Student: The target is an Acinetobacter acylphosphatase: MQQGFYLTVMGKVQGVGYRRWFAKQAQAKGLTGYVKNLANGEVEAVIYGERCAVQEMLDQSLVGPSRAEVTYLHYRSYDQTDDQGFSIVR

The starting binder is a nanobody: QVQLQESGGGLVQPGGSLRLSCAASGSILSKGHVGWYRQAPGKQREPVAISIRGGITRYAEPVKGRFTISRDNAQNKVYLQMNSLKPEDTAVYYCWLLNTALFLDSWGQGTQVTVSS

Predicted starting complex, target first:
Amino acid sequence: MQQGFYLTVMGKVQGVGYRRWFAKQAQAKGLTGYVKNLANGEVEAVIYGERCAVQEMLDQSLVGPSRAEVTYLHYRSYDQTDDQGFSIVR
Amino acid sequence: QVQLQESGGGLVQPGGSLRLSCAASGSILSKGHVGWYRQAPGKQREPVAISIRGGITRYAEPVKGRFTISRDNAQNKVYLQMNSLKPEDTAVYYCWLLNTALFLDSWGQGTQVTVSS
């Protein structure tokens, strides 16, 4: 019941604490992967873990921290074994 | 595969109004995140309005104050009320659904909105 997704998050999502908030949410849910700002103003992430935790993280990704304004989430299945925690990538 | 069907598009004069609707087979719209997006000729698809499950709504800056997204859970429909329409609103409008309980996302086929004098 492990699930992995690559996602891109669109909207007002950079410079608003989104990556730090995302990483905290993912770590609290026991997910592995990363979150990173893209040059085009979007945020990309990989999340991997237990099915319910991944579902909750996808729901939360559209909410974001209070200063964020998420307008779209694209995601696709992503098969990756990751024994490391969850990190912010620069 | 879930099929989303938009309706309510058409030709309207500047300053006019239209209401778009989005219907799905089954009751999955009421439990999902839903949104409206548009694509003008030669441009990329862009967000218009999104309704996050739990009540948060967000609007693209060009449409704030003019467009309103709403849900009718009893009819399993989502609407976009479009007021004070401008020529730059001319586009194909698409409904989008994300239902994370089912890991399901889907786009409708689109409905044309043309704002022209």
């Amino acid at each position: 019941m492990q699930q992995g997704f690559y996602l891109t998050v669109m909207g007002k999502v950079q410079g608003v604490g989104y990556r730090r908030w995302f990483a905290k949410q993912a770590q609290a849910k026991g997910l592995t992967g990363y979150v990173k700002n893209l040059a085009n103003g979007e945020v990309e992430a990989v999340i991997y873990g237990e099915r319910c935790a991944v579902q909750e993280m996808l729901d939360q990704s559209l909410v974001g921290p209070s200063r964020a304004e998420v307008t779209y989430l694209h995601y696709r299945s992503y098969d990756q074994t990751d024994d490391q925690g969850f990190s912010i990538v620069r | 595969q879930v099929q989303l069907q938009e309706s309510g598009g058409g030709l309207v004069q500047p300053g006019g109004s239209l209401r778009l609707s989005c219907a799905a087979s089954g009751s999955i719209l009421s439990k999902g995140h839903v949104g409206w997006y548009r694509q003008a000729p030669g441009k990329q698809r862009e967000p218009v309005a999104i309704s996050i499950r739990g009540g948060i709504t967000r609007y693209a800056e060009p449409v704030k104050g003019r467009f309103t997204i709403s849900r009718d859970n009893a009819q399993n429909k989502v609407y976009l009320q479009m007021n004070s329409l401008k020529p730059e609103d001319t586009a194909v409008y698409y409904c989008w659904l994300l239902n994370t309980a089912l890991f399901l996302d889907s786009w409708g086929q689109g409905t044309q909105v043309t704002v022209s004098s």

Where do they meet?

Tutor: On target strand residues Thr71 to Tyr75, the helix spanning Arg51 to Val63, and neighbours including Phe5 and Glu69. The binder's CDR3 reaches across strand and helix, CDR2 covers target Leu62 and Val63, and framework residues lean on target Thr71 and Tyr72. Binder His33, Arg53 and Thr100 surround target Asp59. Numbering is sequential along each chain, not by an antibody scheme. Every structure and outcome here is computed, not measured in an assay.

Student: Binder Arg58, in CDR2, touches target Glu69 and hydrogen-bonds to the backbones of Leu62, Val63 and Val70. Before I order Arg58→Asn, does it hurt binding?

Tutor: No, it's predicted to help, and this mutant becomes the incumbent. Asn58 keeps target Glu69 and the Val70 bond. Binder Lys64 gains a salt bridge to Glu69 and Pro47 reaches target Met10 and Tyr72, though binder Tyr37 loses its bond to target Thr71. The shorter side chain may let the framework settle closer.

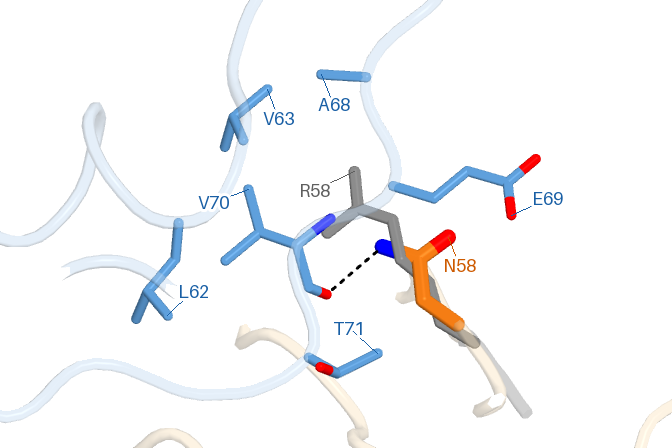
Arg58→Asn, with the old side chain gray, the new one orange, and target residues including Glu69 and Val70 blue. Only one of the repeated predictions is pictured each time, with dashes for its possible hydrogen bonds; the discussion ignores those that don't recur across predictions.

Student: Binder Ile52 rests on target Leu62 and Val63, Tyr59 grazes target Thr71, and Leu98 meets target Tyr75. In the model, do Ile52→Leu, Tyr59→Met and Leu98→His tighten or loosen the complex?

Tutor: They loosen the modelled complex greatly, leaving no reliable pose. Polar histidine may suit that greasy spot poorly, but the three effects can't be separated.

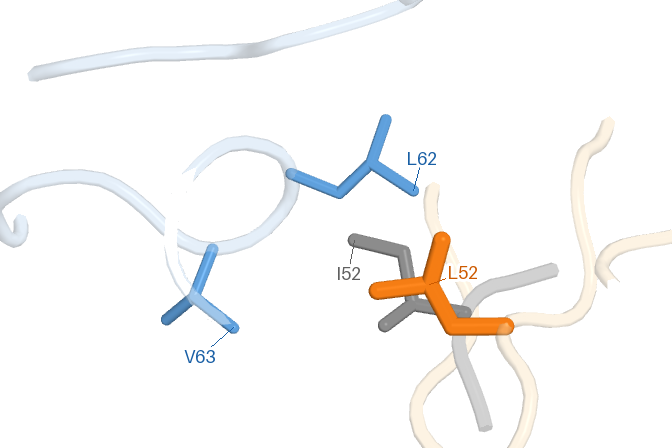
Ile52→Leu beside target Leu62 and Val63.

Student: Do Arg53→Gly, Leu98→Ser and Thr100→Val weaken the hold? Binder Arg53 salt-bridges target Asp59, Leu98 touches target Tyr75, and Thr100 lies against target Leu58 while hydrogen-bonding to Asp59.

Tutor: Yes, the predicted hold is much reduced, with no trustworthy placement. Removing two polar partners of Asp59 at once is a plausible cause.

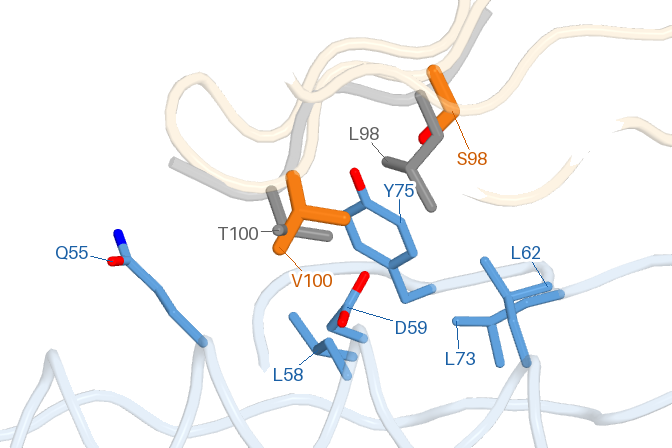
Thr100→Val and Leu98→Ser near target Leu58, Asp59 and Tyr75.

Student: Assess whether Ile52→Glu alone, at the contact with target Leu62 and Val63, damages binding.

Tutor: It does; predicted binding suffers badly, and the binder finds no dependable position. Burying a carboxylate against two hydrophobic side chains probably strips its water and offers nothing in return.

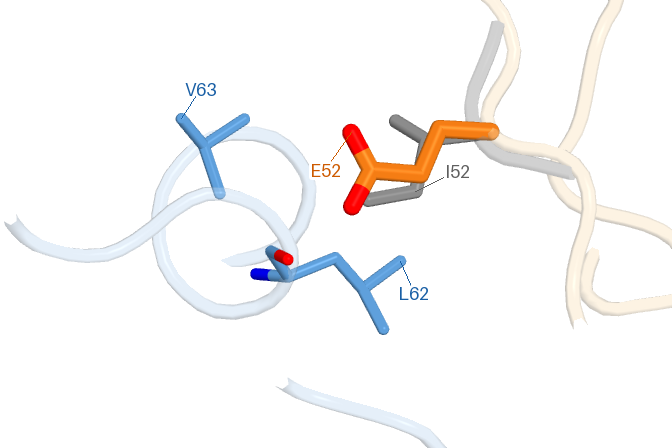
Ile52→Glu, overlaid on the incumbent's pose beside target Leu62 and Val63.

Student: Binder Phe103 contacts target Phe5, Arg51, Gln55 and Leu58, with a backbone bond to Tyr75. Tyr59 grazes target Thr71, and Thr100 holds target Leu58 and Asp59. Would Tyr59→Arg, Thr100→Ser and Phe103→His hurt?

Tutor: Yes, computed binding suffers severely. Arg59 still only grazes, and Ser100 bonds to target Asp59 and the Gln55 backbone, but His103 merely brushes Gln55. Binder His33 and Ala101 also lose hydrogen bonds. Losing the phenyl ring's packing is a likely contributor.

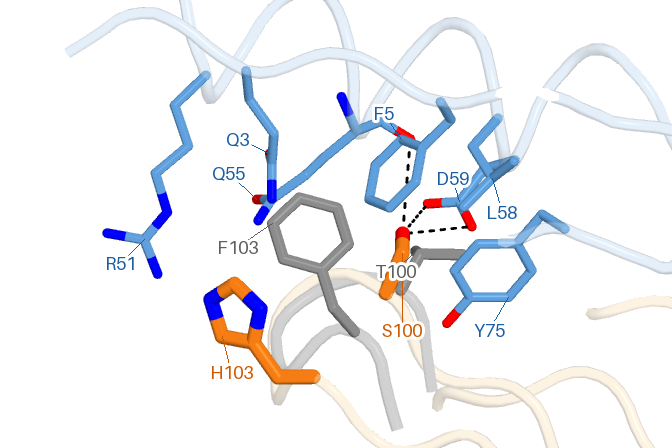
Phe103→His and Thr100→Ser among target Phe5, Gln55, Leu58 and Asp59.

Student: Do Ile52→Tyr, Trp96→Phe and Phe103→Gln tighten or loosen the model? The old residues cover target Leu62 and Val63, Tyr72, and the Phe5 and Leu58 patch, respectively.

Tutor: The predicted complex is far looser, with no convincing arrangement. Three hydrophobic contacts change together, so blame can't be assigned.

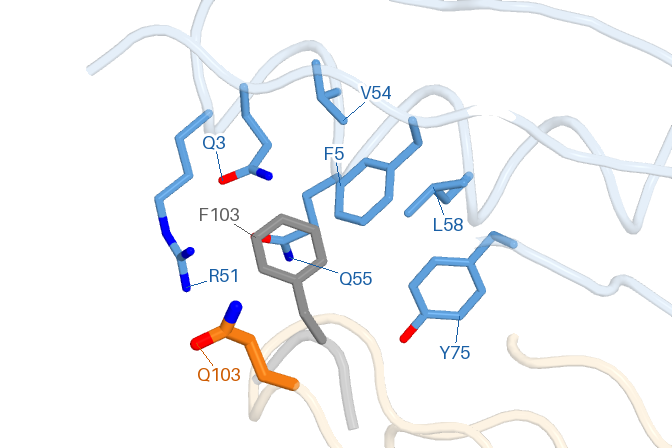
Phe103→Gln, overlaid on the incumbent's pose near target Phe5, Gln55 and Leu58.

Student: Binder Ile50 sits against target Thr71. Does Ile50→Phe reduce the hold?

Tutor: Yes, the modelled hold drops sharply. Yet Phe50 keeps Thr71 and adds target Leu62, and binder Tyr37 regains its bond to the Thr71 backbone. The contacts don't explain the loss; perhaps the ring is too bulky.

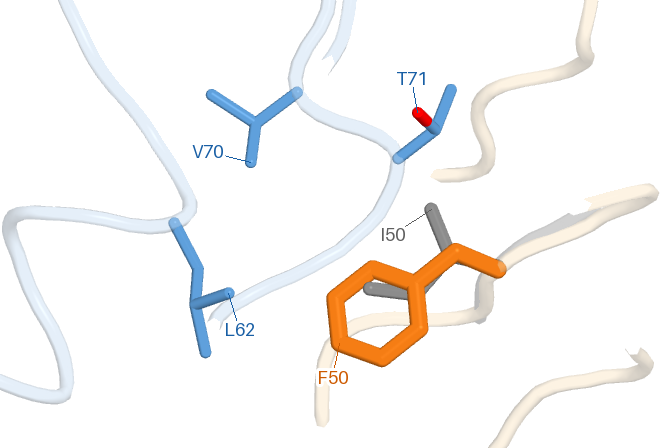
Ile50→Phe beside target Leu62, Val70 and Thr71.

Student: Assess Tyr59→Lys, Thr100→Tyr and Ala101→Ser. Binder Tyr59 skims target Thr71, Thr100 engages target Leu58 and Asp59, and Ala101's backbone bonds to target Arg51.

Tutor: Predicted binding suffers heavily, and no clear pose emerges. Tyrosine may be too large for threonine's place against the helix, though that swap isn't isolated.

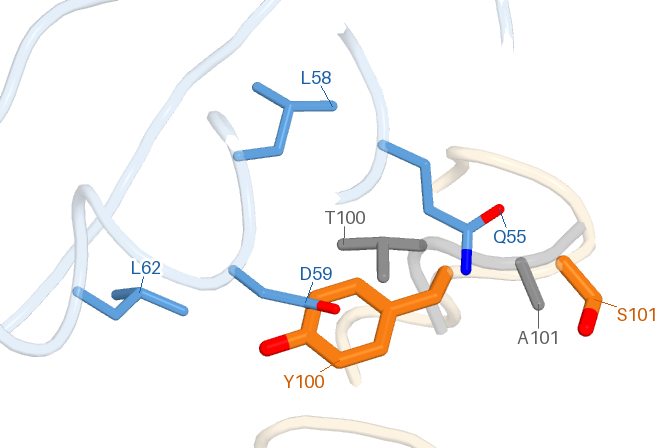
Thr100→Tyr and Ala101→Ser, overlaid on the incumbent's pose near target Gln55, Leu58 and Asp59.

Student: Binder Asn58 contacts target Glu69 and Val70, and Trp96 leans on target Tyr72. Before Asn58→Asp with Trp96→Arg goes on the order sheet, does it hurt?

Tutor: Yes, expected binding is far worse, and the placement is uncertain. Aspartate might repel Glu69, while arginine puts a charge where an aromatic surface was.

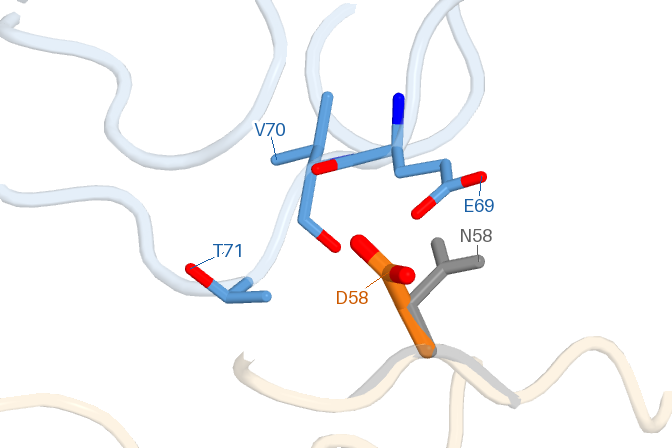
Asn58→Asp, overlaid on the incumbent's pose by target Glu69, Val70 and Thr71.

Student: Binder Ile50 covers target Thr71, and Ile52 covers target Leu62 and Val63. Do Ile50→Thr and Ile52→Val tighten or loosen things?

Tutor: They loosen the modelled complex. Thr50 adds a bond to the Thr71 backbone, but Val52 loses Val63. Among other shifts, binder Phe103 trades its backbone bond to target Tyr75 for packing. The smaller side chains may underfill the interface.

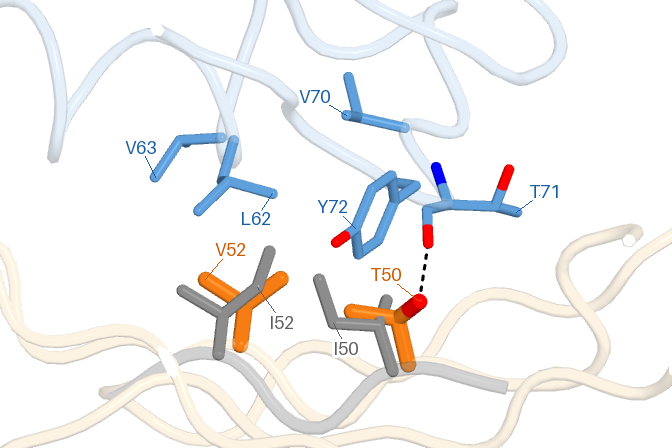
Ile50→Thr and Ile52→Val beside target Leu62, Val63 and Thr71.

Student: Binder His33, in CDR1, bonds to target Asp59 and touches Leu62; binder Tyr59 just reaches target Thr71. Do His33→Lys and Tyr59→Asp weaken the hold?

Tutor: Yes, the predicted hold is far weaker, without a credible pose. Lysine complements target Asp59 in charge but may miss histidine's geometry, and the new aspartate could also contribute.

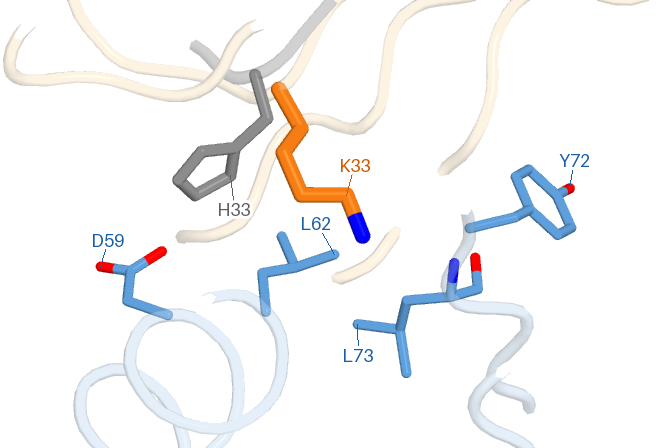
His33→Lys, overlaid on the incumbent's pose near target Asp59 and Leu62.

Student: Assess Thr100→Tyr, Ala101→Asn and Phe103→Ile. These CDR3 residues engage target Leu58 and Asp59, Arg51, and the patch around Phe5, respectively.

Tutor: Computed binding suffers greatly. Tyr100 touches target Asp59 without a hydrogen bond, and Asn101 only brushes target Gln55. Ile103 keeps most of its patch but loses target Arg51, while binder Trp107 leaves target Tyr72. Lost hydrogen bonds and thinner packing probably both matter.

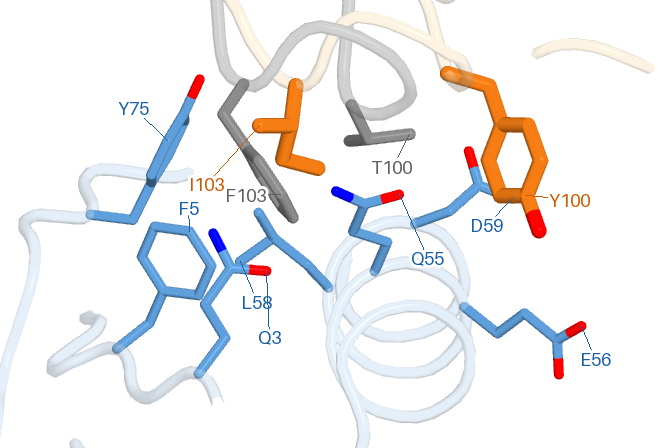
Phe103→Ile and Thr100→Tyr near target Phe5, Leu58 and Asp59.

Student: Binder Ile52 rests on target Leu62 and Val63, while Asp105 hardly reaches target Tyr75. Before I order Ile52→Leu with Asp105→Phe, does it hurt?

Tutor: No, predicted binding improves, and both swaps join Asn58 in the incumbent. Leu52 keeps the same partners, while Phe105 lies against target Tyr72 and Tyr75, although binder Tyr37 and Trp107 lose Tyr72. The new aromatic packing is a plausible reason, but leucine may contribute.

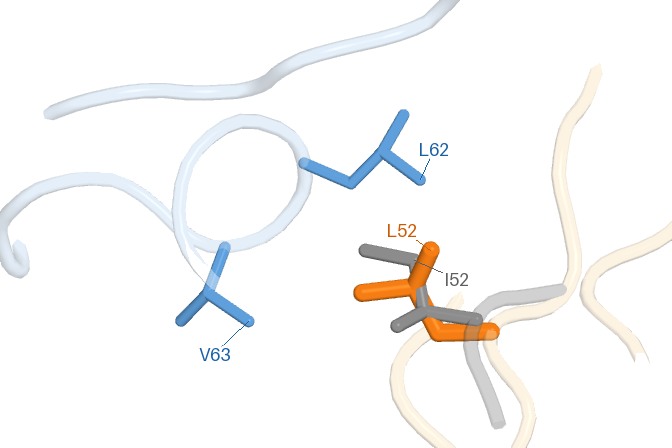
Ile52→Leu against target Leu62 and Val63.

Student: Binder Leu98 touches target Tyr75, Phe105 touches both tyrosines, and Phe103 now spans target Gln3, Phe5, Arg51, Val54, Gln55 and Leu58. Do Leu98→Phe, Phe103→Leu and Phe105→Asp tighten or loosen the complex?

Tutor: They loosen it in the model. Phe98 adds target Leu62 and Leu73, but Leu103's packing shrinks to target Phe5 and Gln55, and Asp105 scarcely meets Tyr75. Losing two rings may outweigh gaining one.

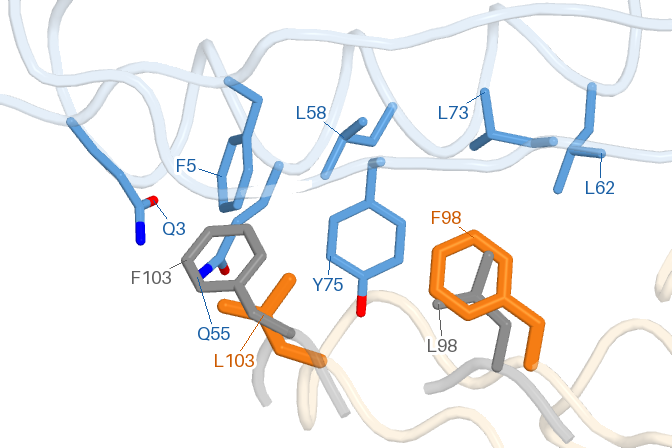
Phe103→Leu and Leu98→Phe among target Phe5, Leu62, Leu73 and Tyr75.

Student: Binder Gly54, in CDR2, has no consistent target contact. Does Gly54→Ile reduce the hold?

Tutor: No, the predicted hold is about the same, so the incumbent stays. Ile54 only skims target Val63, and binder Tyr37 regains target Tyr72. This position probably lies too near the rim to add much.

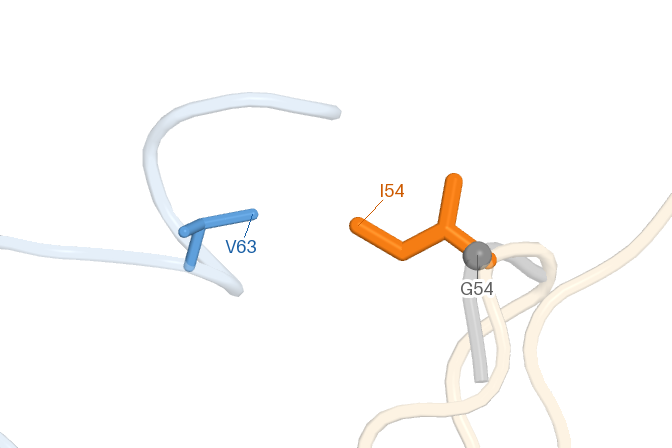
Gly54→Ile near target Val63.

Student: Assess whether Arg53→Lys, Leu98→Phe and Ala101→Arg damage binding. Binder Arg53 pairs with target Asp59, Leu98 meets target Tyr75, and Ala101 now grazes target Arg51 and Gln55.

Tutor: They don't; predicted binding improves, and this mutant becomes the incumbent. Lys53 keeps the salt bridge, and Phe98 spans target Leu62, Leu73 and Tyr75. Binder Arg101 and Thr100 make backbone bonds to target Gln55, though Leu104 loses its own to Tyr75. Filling the space between helix and strand may help, but no swap earns sole credit.

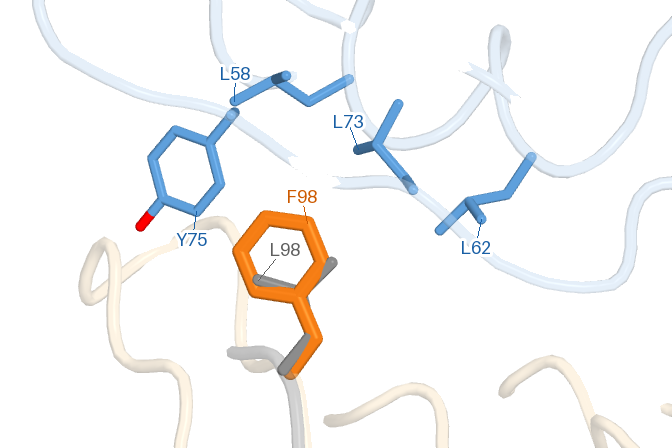
Leu98→Phe among target Leu58, Leu62, Leu73 and Tyr75.

Student: Binder Phe98 covers target Leu62, Leu73 and Tyr75, and Thr100 engages target Gln55, Leu58 and Asp59. Would Phe98→Tyr with Thr100→Val hurt?

Tutor: Yes, computed binding suffers badly, with no settled pose. One swap adds a hydroxyl in greasy surroundings and the other removes one that bonds to Asp59; either could be costly.

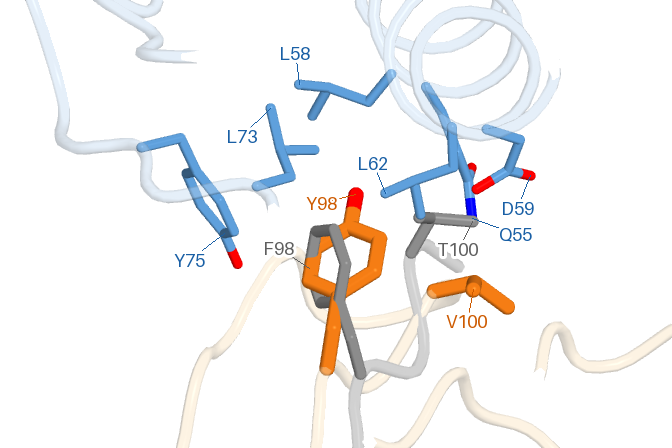
Phe98→Tyr and Thr100→Val near target Asp59, Leu62 and Leu73.

Student: Does Phe98→Tyr with Leu104→Thr tighten or loosen the model? Binder Phe98 has those same three partners, and Leu104 only brushes target Tyr75.

Tutor: The modelled complex loosens greatly. Tyr98 meets target Asp59 and Leu62, leaving Leu73 and Tyr75, and Thr104 has no steady partner. Binder Lys53 loses its salt bridge, and Thr100 loses its Gln55 bond and Leu58 contact on the target. Both Tyr98 mutants fare badly, suggesting the hydroxyl is disruptive, though neither isolates it.

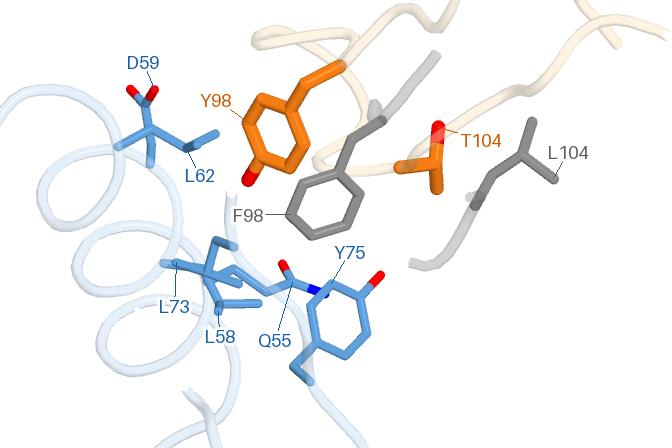
Phe98→Tyr and Leu104→Thr near target Asp59, Leu62 and Tyr75.

Student: Binder Leu52 covers target Leu62 and Val63, and Thr100 holds target Gln55, Leu58 and Asp59. Do Leu52→Pro and Thr100→Ala reduce the hold?

Tutor: Yes, the predicted hold is reduced. Both new residues merely graze those partners. Binder His33 gains packing against target Asp59, and Ile50 against target Leu62, apparently too little to compensate.

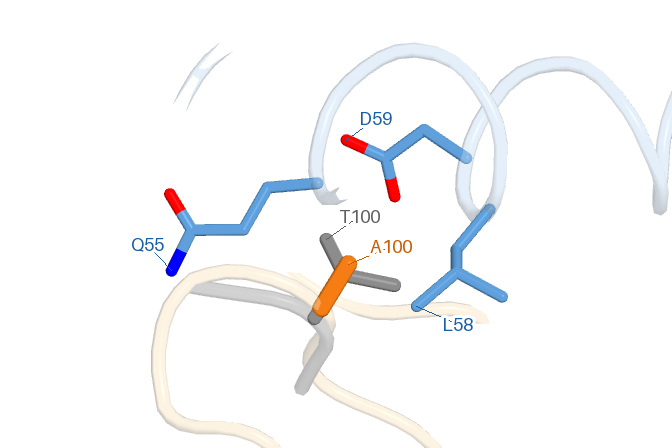
Thr100→Ala beside target Gln55, Leu58 and Asp59.

Student: Which design comes out best overall?

Tutor: The incumbent carrying Ile52→Leu, Arg53→Lys, Arg58→Asn, Leu98→Phe, Ala101→Arg and Asp105→Phe. It has a confidently modelled interface and is predicted to bind far better than the start: QVQLQESGGGLVQPGGSLRLSCAASGSILSKGHVGWYRQAPGKQREPVAISLKGGITNYAEPVKGRFTISRDNAQNKVYLQMNSLKPEDTAVYYCWLFNTRLFLFSWGQGTQVTVSS

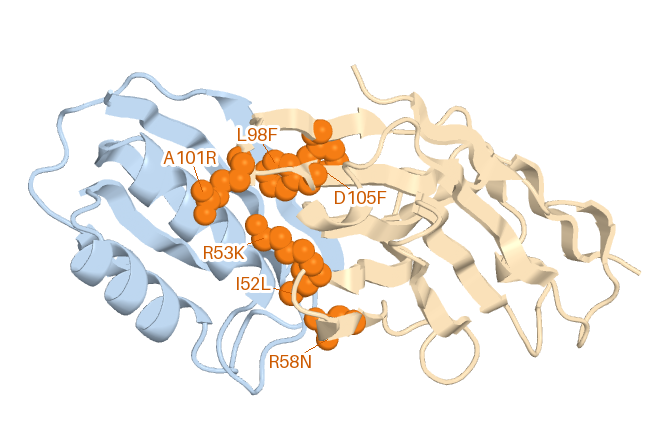
The whole final complex, with the target pale blue, the binder pale orange, and side chains that differ from the start as orange spheres.

Student: So what does this target want from a binder?

Tutor: The predictions favor aromatic packing from CDR3: Phe103 against target Phe5 and Leu58, Phe98 between target Leu62, Leu73 and Tyr75, and Phe105 with Trp96 at target Tyr72. They favor polar partners around target Asp59, namely binder His33, Thr100 and a positive residue at 53. In CDR2 they favor medium aliphatic side chains, Ile50 on target Thr71 and leucine or isoleucine at 52 on target Leu62 and Val63, plus a short, neutral Asn58 bonding to the target's Val70 backbone.

The clearest things to avoid are glutamate at binder position 52 and phenylalanine at 50, each predicted to be harmful alone. With less certainty, because those swaps come in groups, the predictions also disfavor tyrosine at 98 and replacing Thr100 or Phe103.